# Designing a minibinder for a DUF3775 protein

The target is a DUF3775 domain-containing protein from an unclassified Novosphingobium, and the sequence used may be just one domain of it.

Target sequence: MPTLTITPDSAFEILLKARLYDVKVPQSDPDSGSNPSDDNGVDTLEFGAHDDTRHELVSAISDLNDDEQADLVALILVGRGDFTLAQWREAREAANDVGRAQIPDMIVGIPLVSDYLEEGLSLFNESLADYIDRH

Its site spans several helices and their connecting loops, mixing hydrophobic side chains with charged ones. The binder is a helical chain of 66 residues.

Starting design: SPARVERAFERYRKDTAALDRFIAEEAKKLSVEELEFFIELVEKNGYPVLQKMLLKFRLRKAKERQ

Predicted complex (target, then binder):
Amino acid sequence: MPTLTITPDSAFEILLKARLYDVKVPQSDPDSGSNPSDDNGVDTLEFGAHDDTRHELVSAISDLNDDEQADLVALILVGRGDFTLAQWREAREAANDVGRAQIPDMIVGIPLVSDYLEEGLSLFNESLADYIDRH
Amino acid sequence: SPARVERAFERYRKDTAALDRFIAEEAKKLSVEELEFFIELVEKNGYPVLQKMLLKFRLRKAKERQ
């Protein structure tokens, strides 16, 4: 069994931020019949809660050190099925094949990333339910 | 060959899940030249960084086999 450098608590904090980002839909106005004829109100509509949630997630990932980021990537890749747990070292090494600055945005852009991260953590016998129970 | 990679890319152009499976199953068998061309196609067509990372990992492993 490989050993995680990222703590389970840190990984679950990121998981929950990713899940919040996944459920927030970018603001769209599919029914524009509400008549915004007033143009002096072109204001901060582009600063939605979805953008704030994304920035918080990117920040949290960016704050991890190199080893923690490699573990986070490997958890996601194993959870997604790109590597098995037996291939843990290879999964960590894959993170080195793009620039470190690209890692946070890459992770945020993975569809269903919170589900993959949860699956990866479950292979290390870490469950979201246990995390929630102790917090 | 580059032609093989180009046909695979066109087949999966609008189906990211199929492209992901192709990378997972077939990229191990691609030559260094084929992998370099595939990475170029992914970059030119604005695919997510994840696919580029996985292809670059395979390229590094293929170069180690040379």

None of these binders has been made or tested, and all structures and binding effects are predictions. Each mutant is built from and compared with the best design so far, called the incumbent. Edited positions are always the binder's.

## Mutant 1

What is the expected effect on binding of A to E at position 3, Q to N at 51 and R to W at 58? A3 and Q51 make no lasting target contact, and R58 grazes the target's F83.

Result: Expected to enhance binding, so this mutant becomes the incumbent. E3 and N51 still make no lasting contact, and W58 only brushes F83. The binder's M53 trades the target's L77 for D97. These small shifts do not explain the gain, and no single edit can be credited.

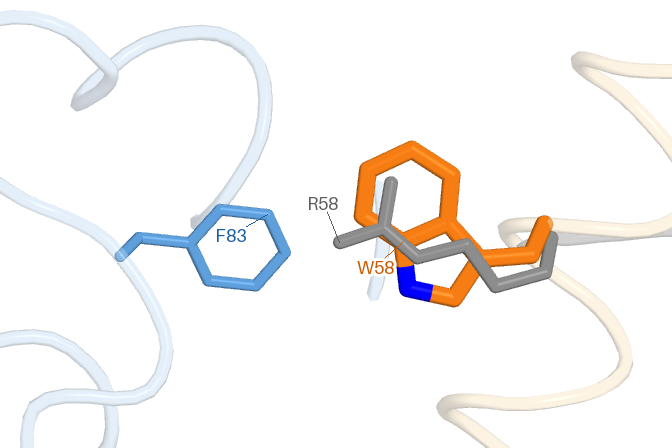
R to W at position 58 beside the target's F83, with the old side chain gray, the new one orange and target residues blue. Each close-up shows one of several predicted models, with close polar atoms joined by dashes; only those that persist from model to model count as bonds in the text.

## Mutant 2

Do K to R at position 52, K to R at 56 and F to D at 57 reduce affinity? K52 skims the target's Q102, K56 rests against its D97, and F57 lies against its F83, E90, E93 and A94.

Result: Yes, predicted affinity falls sharply. The binder has no reliable placement. The likeliest cause is swapping an aromatic ring for a negative charge beside two glutamates, though that edit is not tested alone.

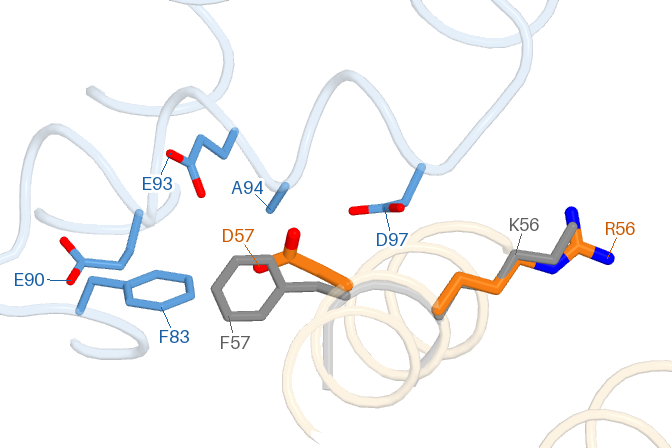
F to D at position 57 and K to R at 56, with the target's F83, E90, E93, A94 and D97.

## Mutant 3

How is binding affected by A to Q at position 17, V to I at 42 and V to P at 49? Only V49 has a stable target contact, with M106.

Result: Negatively, in the prediction. P49 keeps that contact, while Q17 and I42 add none. The binder's L50 and M53 even gain the target's R80 and L77, respectively, so the contacts leave the decline unexplained.

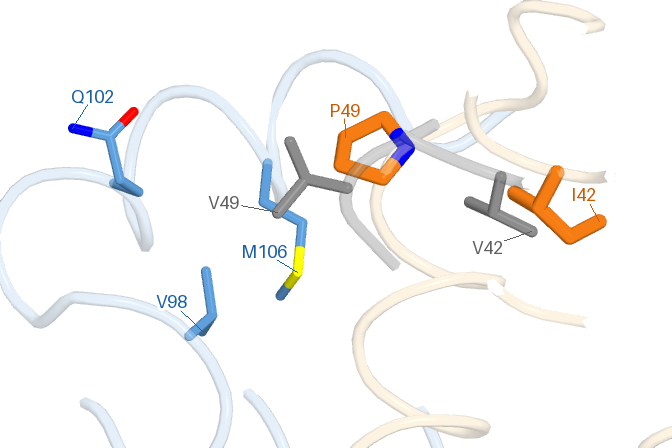
V to P at position 49 and V to I at 42, with the target's V98, Q102 and M106.

## Mutant 4

How does R to E at position 60 change affinity? R60 forms salt bridges with the target's E93 and D97.

Result: It probably lowers it greatly, by the computed comparison. The binder adopts a different pose, with E60 making no lasting contact. Reversing the charge presumably turns attraction to this acidic pair into repulsion.

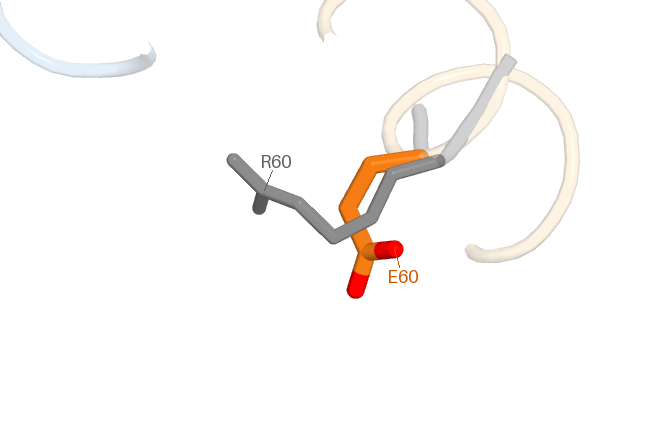
R to E at position 60, with no target residue close enough to draw.

## Mutant 5

What is the expected effect of L to K at position 54? L54 sits against the target's L77 and F83.

Result: Expected to diminish binding severely. No convincing pose emerges. Lysine likely brings too much length and charge to a hydrophobic spot that also lies near the target's positive R80.

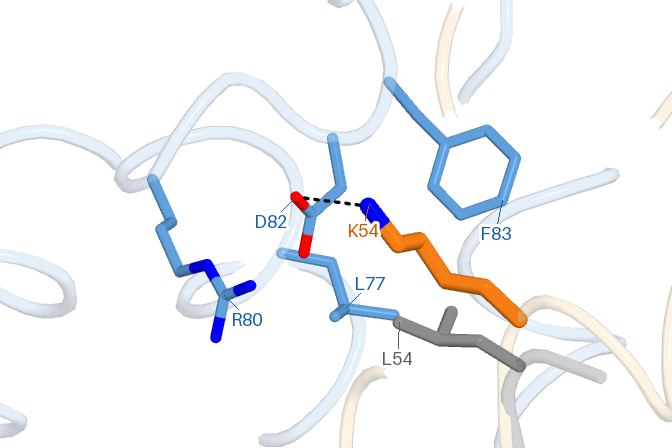
L to K at position 54, with the target's L77, R80, D82 and F83.

## Mutant 6

Does L to V at position 54 reduce affinity? Here too the residue replaced is the leucine touching the target's L77 and F83.

Result: No, predicted affinity rises, and this mutant is the new incumbent. V54 only lightly touches the target's L77, R80 and D82. The binder's second helix gains contacts: T16 meets the target's P111, A24 meets D82, and D20 hydrogen-bonds to Y116. Meanwhile the binder's M53 loses D97 and M106, and its F57 loses E90. A smaller nonpolar side chain may let the second helix settle closer.

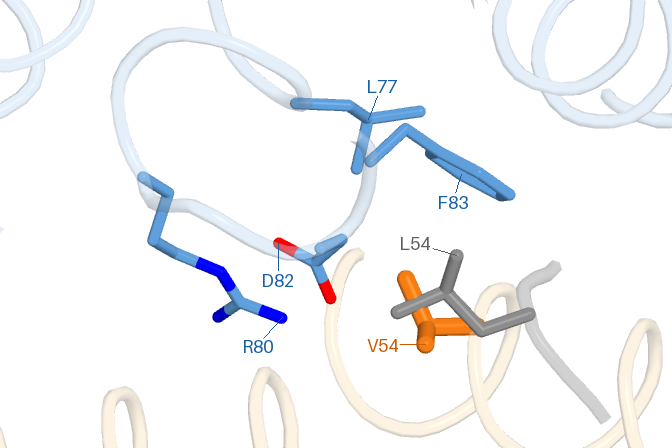
L to V at position 54, with the target's L77, R80, D82 and F83.

## Mutant 7

How is binding affected by D to G at position 20? D20 rests against the target's R80, forms a salt bridge with it and hydrogen-bonds to Y116.

Result: Very negatively, as modelled. G20 makes none of these contacts. The binder's T16 and P48 also lose the target's P111, and L50 loses L77, although F57 regains E90. The aspartate appears to anchor this side of the interface, and glycine may also loosen the helix.

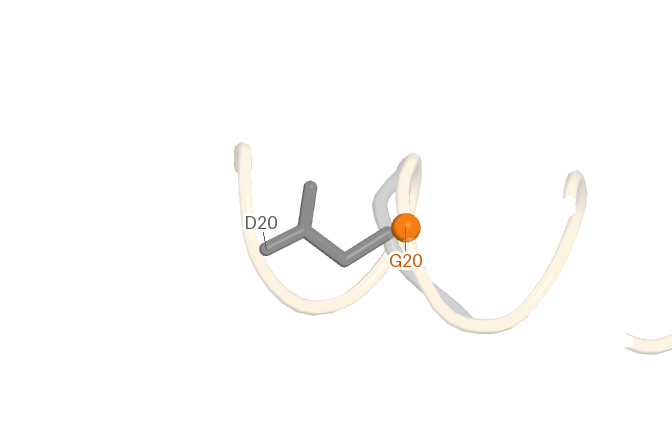
D to G at position 20, with no target residue near enough to show.

## Mutant 8

How do D to Q at position 20, P to L at 48 and V to W at 54 change affinity? D20 holds the target's R80 and Y116, P48 lies against its P111, and V54 grazes its L77, R80 and D82.

Result: They are predicted to lower it greatly. The complex cannot be modelled with confidence. Glutamine lacks the charge for a salt bridge, leucine may reshape the loop, and tryptophan may crowd position 54, but this mutant cannot separate those effects.

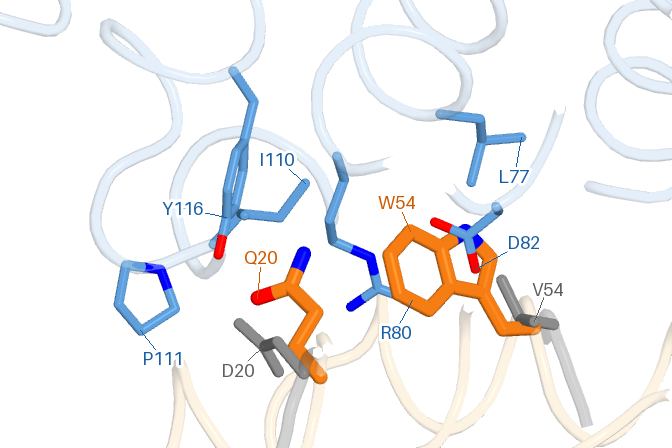
V to W at position 54 and D to Q at 20, with the target's L77, R80, D82, I110, P111 and Y116.

## Mutant 9

What is the expected effect of P to L at position 48 alone? P48, in the loop before the binder's fourth helix, contacts the target's P111.

Result: Expected to diminish binding greatly. The binder takes another pose, where L48 just brushes the target's R80 and D82. Proline's compact, rigid ring probably shapes the loop and fits P111 in a way leucine cannot.

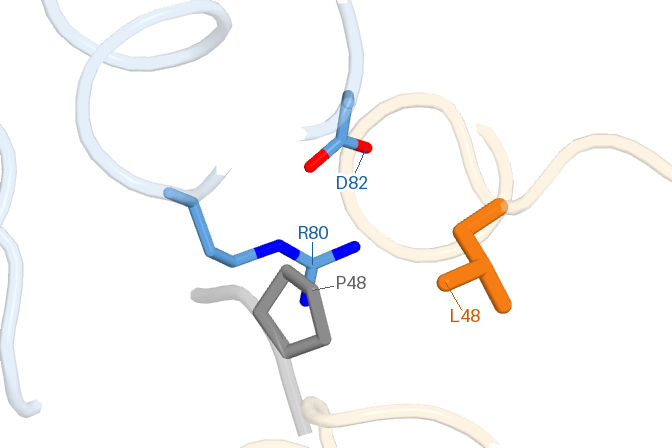
P to L at position 48, with the target's R80 and D82.

## Mutant 10

Does P to G at position 48 reduce affinity? This edit removes the ring that meets the target's P111.

Result: Yes, it reduces predicted affinity, though less than leucine does. G48 has no stable target contact, the binder's T16 loses P111, and its D20 loses the hydrogen bond to Y116. Glycine likely avoids crowding but supplies neither proline's stiffness nor its contact surface.

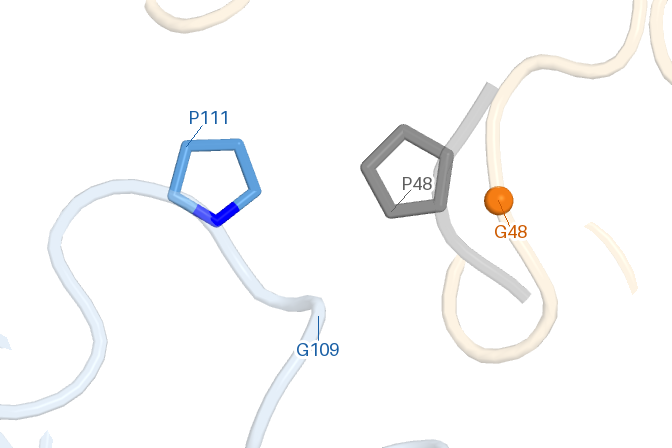
P to G at position 48, with the target's G109 and P111.

## Mutant 11

How is binding affected by A to Y at position 24? A24 sits against D82 in a target loop.

Result: Very negatively, according to the prediction. No dependable pose is found. The helix probably approaches this loop too closely to fit a tyrosine ring.

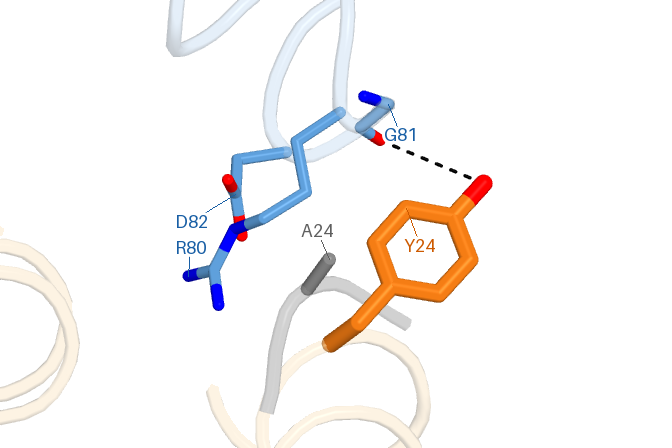
A to Y at position 24, with the target's R80, G81 and D82.

## Mutant 12

How do A to D at position 24, F to L at 57 and R to M at 60 change affinity? A24 touches the target's D82, F57 covers its F83, E93 and A94, and R60 pairs with its E93 and D97.

Result: Modelled affinity drops steeply. The binder's placement becomes uncertain. D24 could repel the target's D82, L57 offers less surface than an aromatic ring, and M60 cannot form salt bridges. Any of these may contribute.

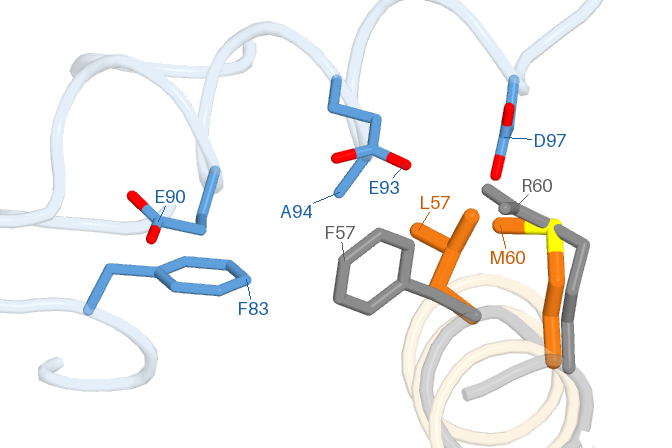
F to L at position 57 and R to M at 60, with the target's F83, E90, E93, A94 and D97.

## Mutant 13

What is the expected effect of T to Q at position 16, F to L at 38 and L to D at 50? T16 touches the target's P111, F38 has no lasting target contact, and L50 nestles among the target's L77, R80, M106 and I110.

Result: Expected to diminish binding. The pose shifts, with Q16 still on P111 and L38 still without contact. D50 forms a salt bridge with R80 and keeps M106 and I110, but loses L77. The binder's A17, V49 and M53 gain contacts, while its P48 leaves P111 and the hydrogen bonds from its D20 to Y116 and N51 to R80 disappear. The new salt bridge may not repay placing a charge among hydrophobic residues, though the other edits could share responsibility.

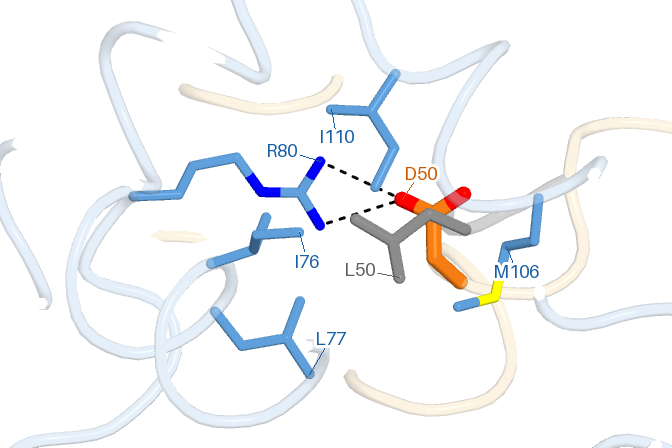
L to D at position 50, with the target's I76, L77, R80, M106 and I110.

## Mutant 14

Do M to T at position 53, F to A at 57 and R to N at 60 reduce affinity? M53 contacts the target's V98, F57 its F83, E93 and A94, and R60 its E93 and D97.

Result: Yes, the predicted reduction is large. No trustworthy pose remains. Shortening three side chains along one helix face probably strips away hydrophobic contact and charge pairing together.

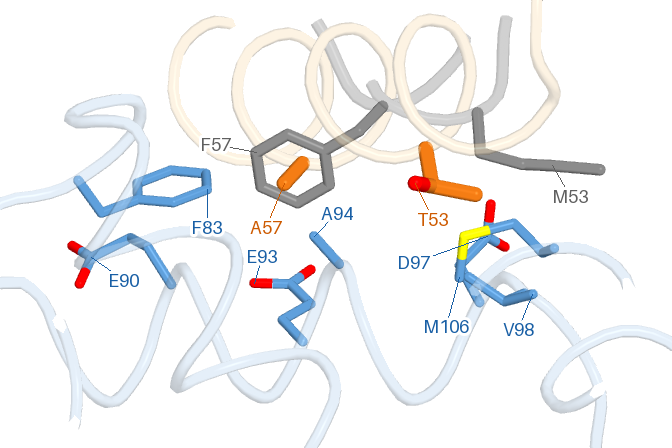
M to T at position 53 and F to A at 57, with target residues including F83, A94, V98 and M106.

## Mutant 15

How is binding affected by V to H at position 54? V54 makes light contact with the target's L77, R80 and D82.

Result: Very negatively, as computed. The binder finds no clear placement. Together with the lysine, leucine and tryptophan designs, this suggests a tight space suited to a small nonpolar residue.

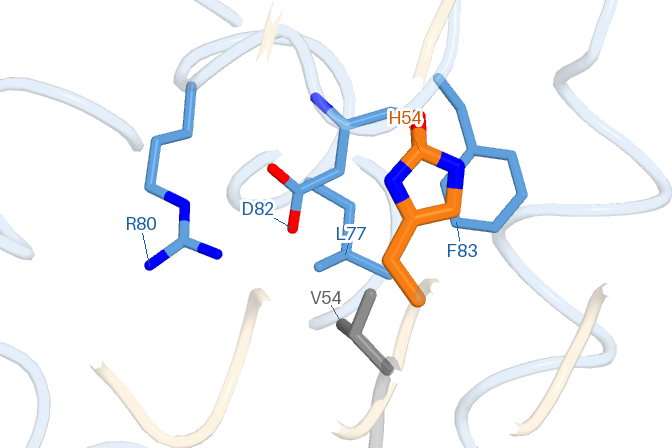
V to H at position 54, with the target's L77, R80, D82 and F83.

## Mutant 16

How does L to M at position 19 change affinity? L19, in the second helix, has no persistent target contact.

Result: It is predicted to raise it, and this mutant becomes the incumbent. M19 has no persistent contact either, so the interface does not explain the gain. An effect within the binder is possible.

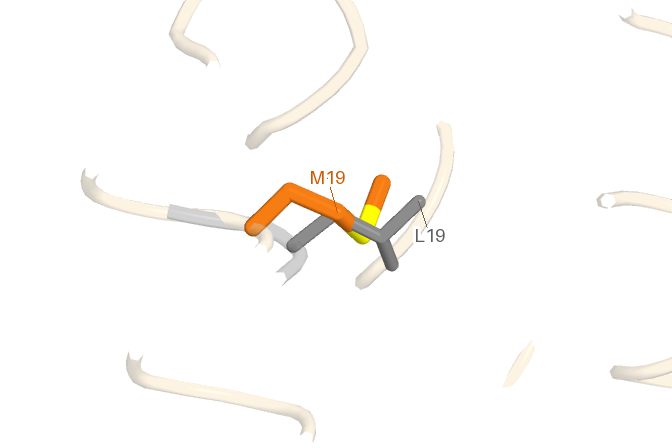
L to M at position 19, with no target residue close enough to draw.

## What the target wants

Mutant 16 is the best design overall, with a confidently modelled interface and predicted binding far better than at the start. It carries A to E at position 3, L to M at 19, Q to N at 51, L to V at 54 and R to W at 58.

Final design: SPERVERAFERYRKDTAAMDRFIAEEAKKLSVEELEFFIELVEKNGYPVLNKMVLKFWLRKAKERQ

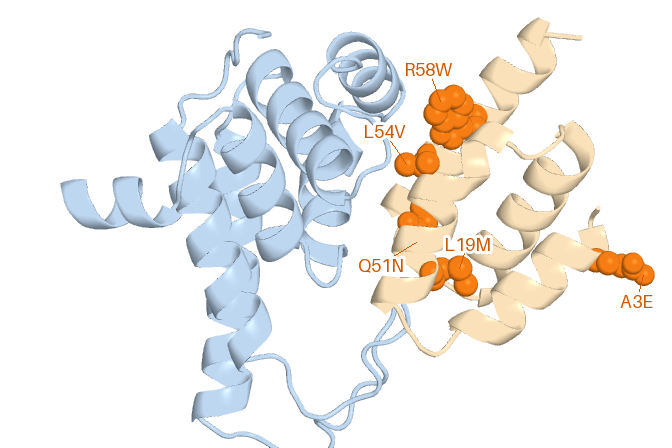
The whole final complex, with the target pale blue, the binder pale orange and side chains that differ from the start as orange spheres.

The predictions favor complementary charges around a hydrophobic center. The binder's D20 pairs with the target's R80 and hydrogen-bonds to Y116, while its R60 pairs with E93 and D97. The binder's K61 adds a salt bridge to E93, and N51 a hydrogen bond to R80.

In the center, the binder's V49, L50 and M53 cover the target's L77, A94, V98, M106 and I110, and its aromatic F57 and W58 meet F83. Keeping these nonpolar looks favorable, although they are only edited in combinations. The predictions also favor small nonpolar residues at binder positions 24 and 54, and proline at 48, which joins T16 against the target's P111.

They argue against removing the acid at 20, reversing the charge at 60, replacing the proline at 48, adding bulk at 24, or putting a large or polar side chain at 54.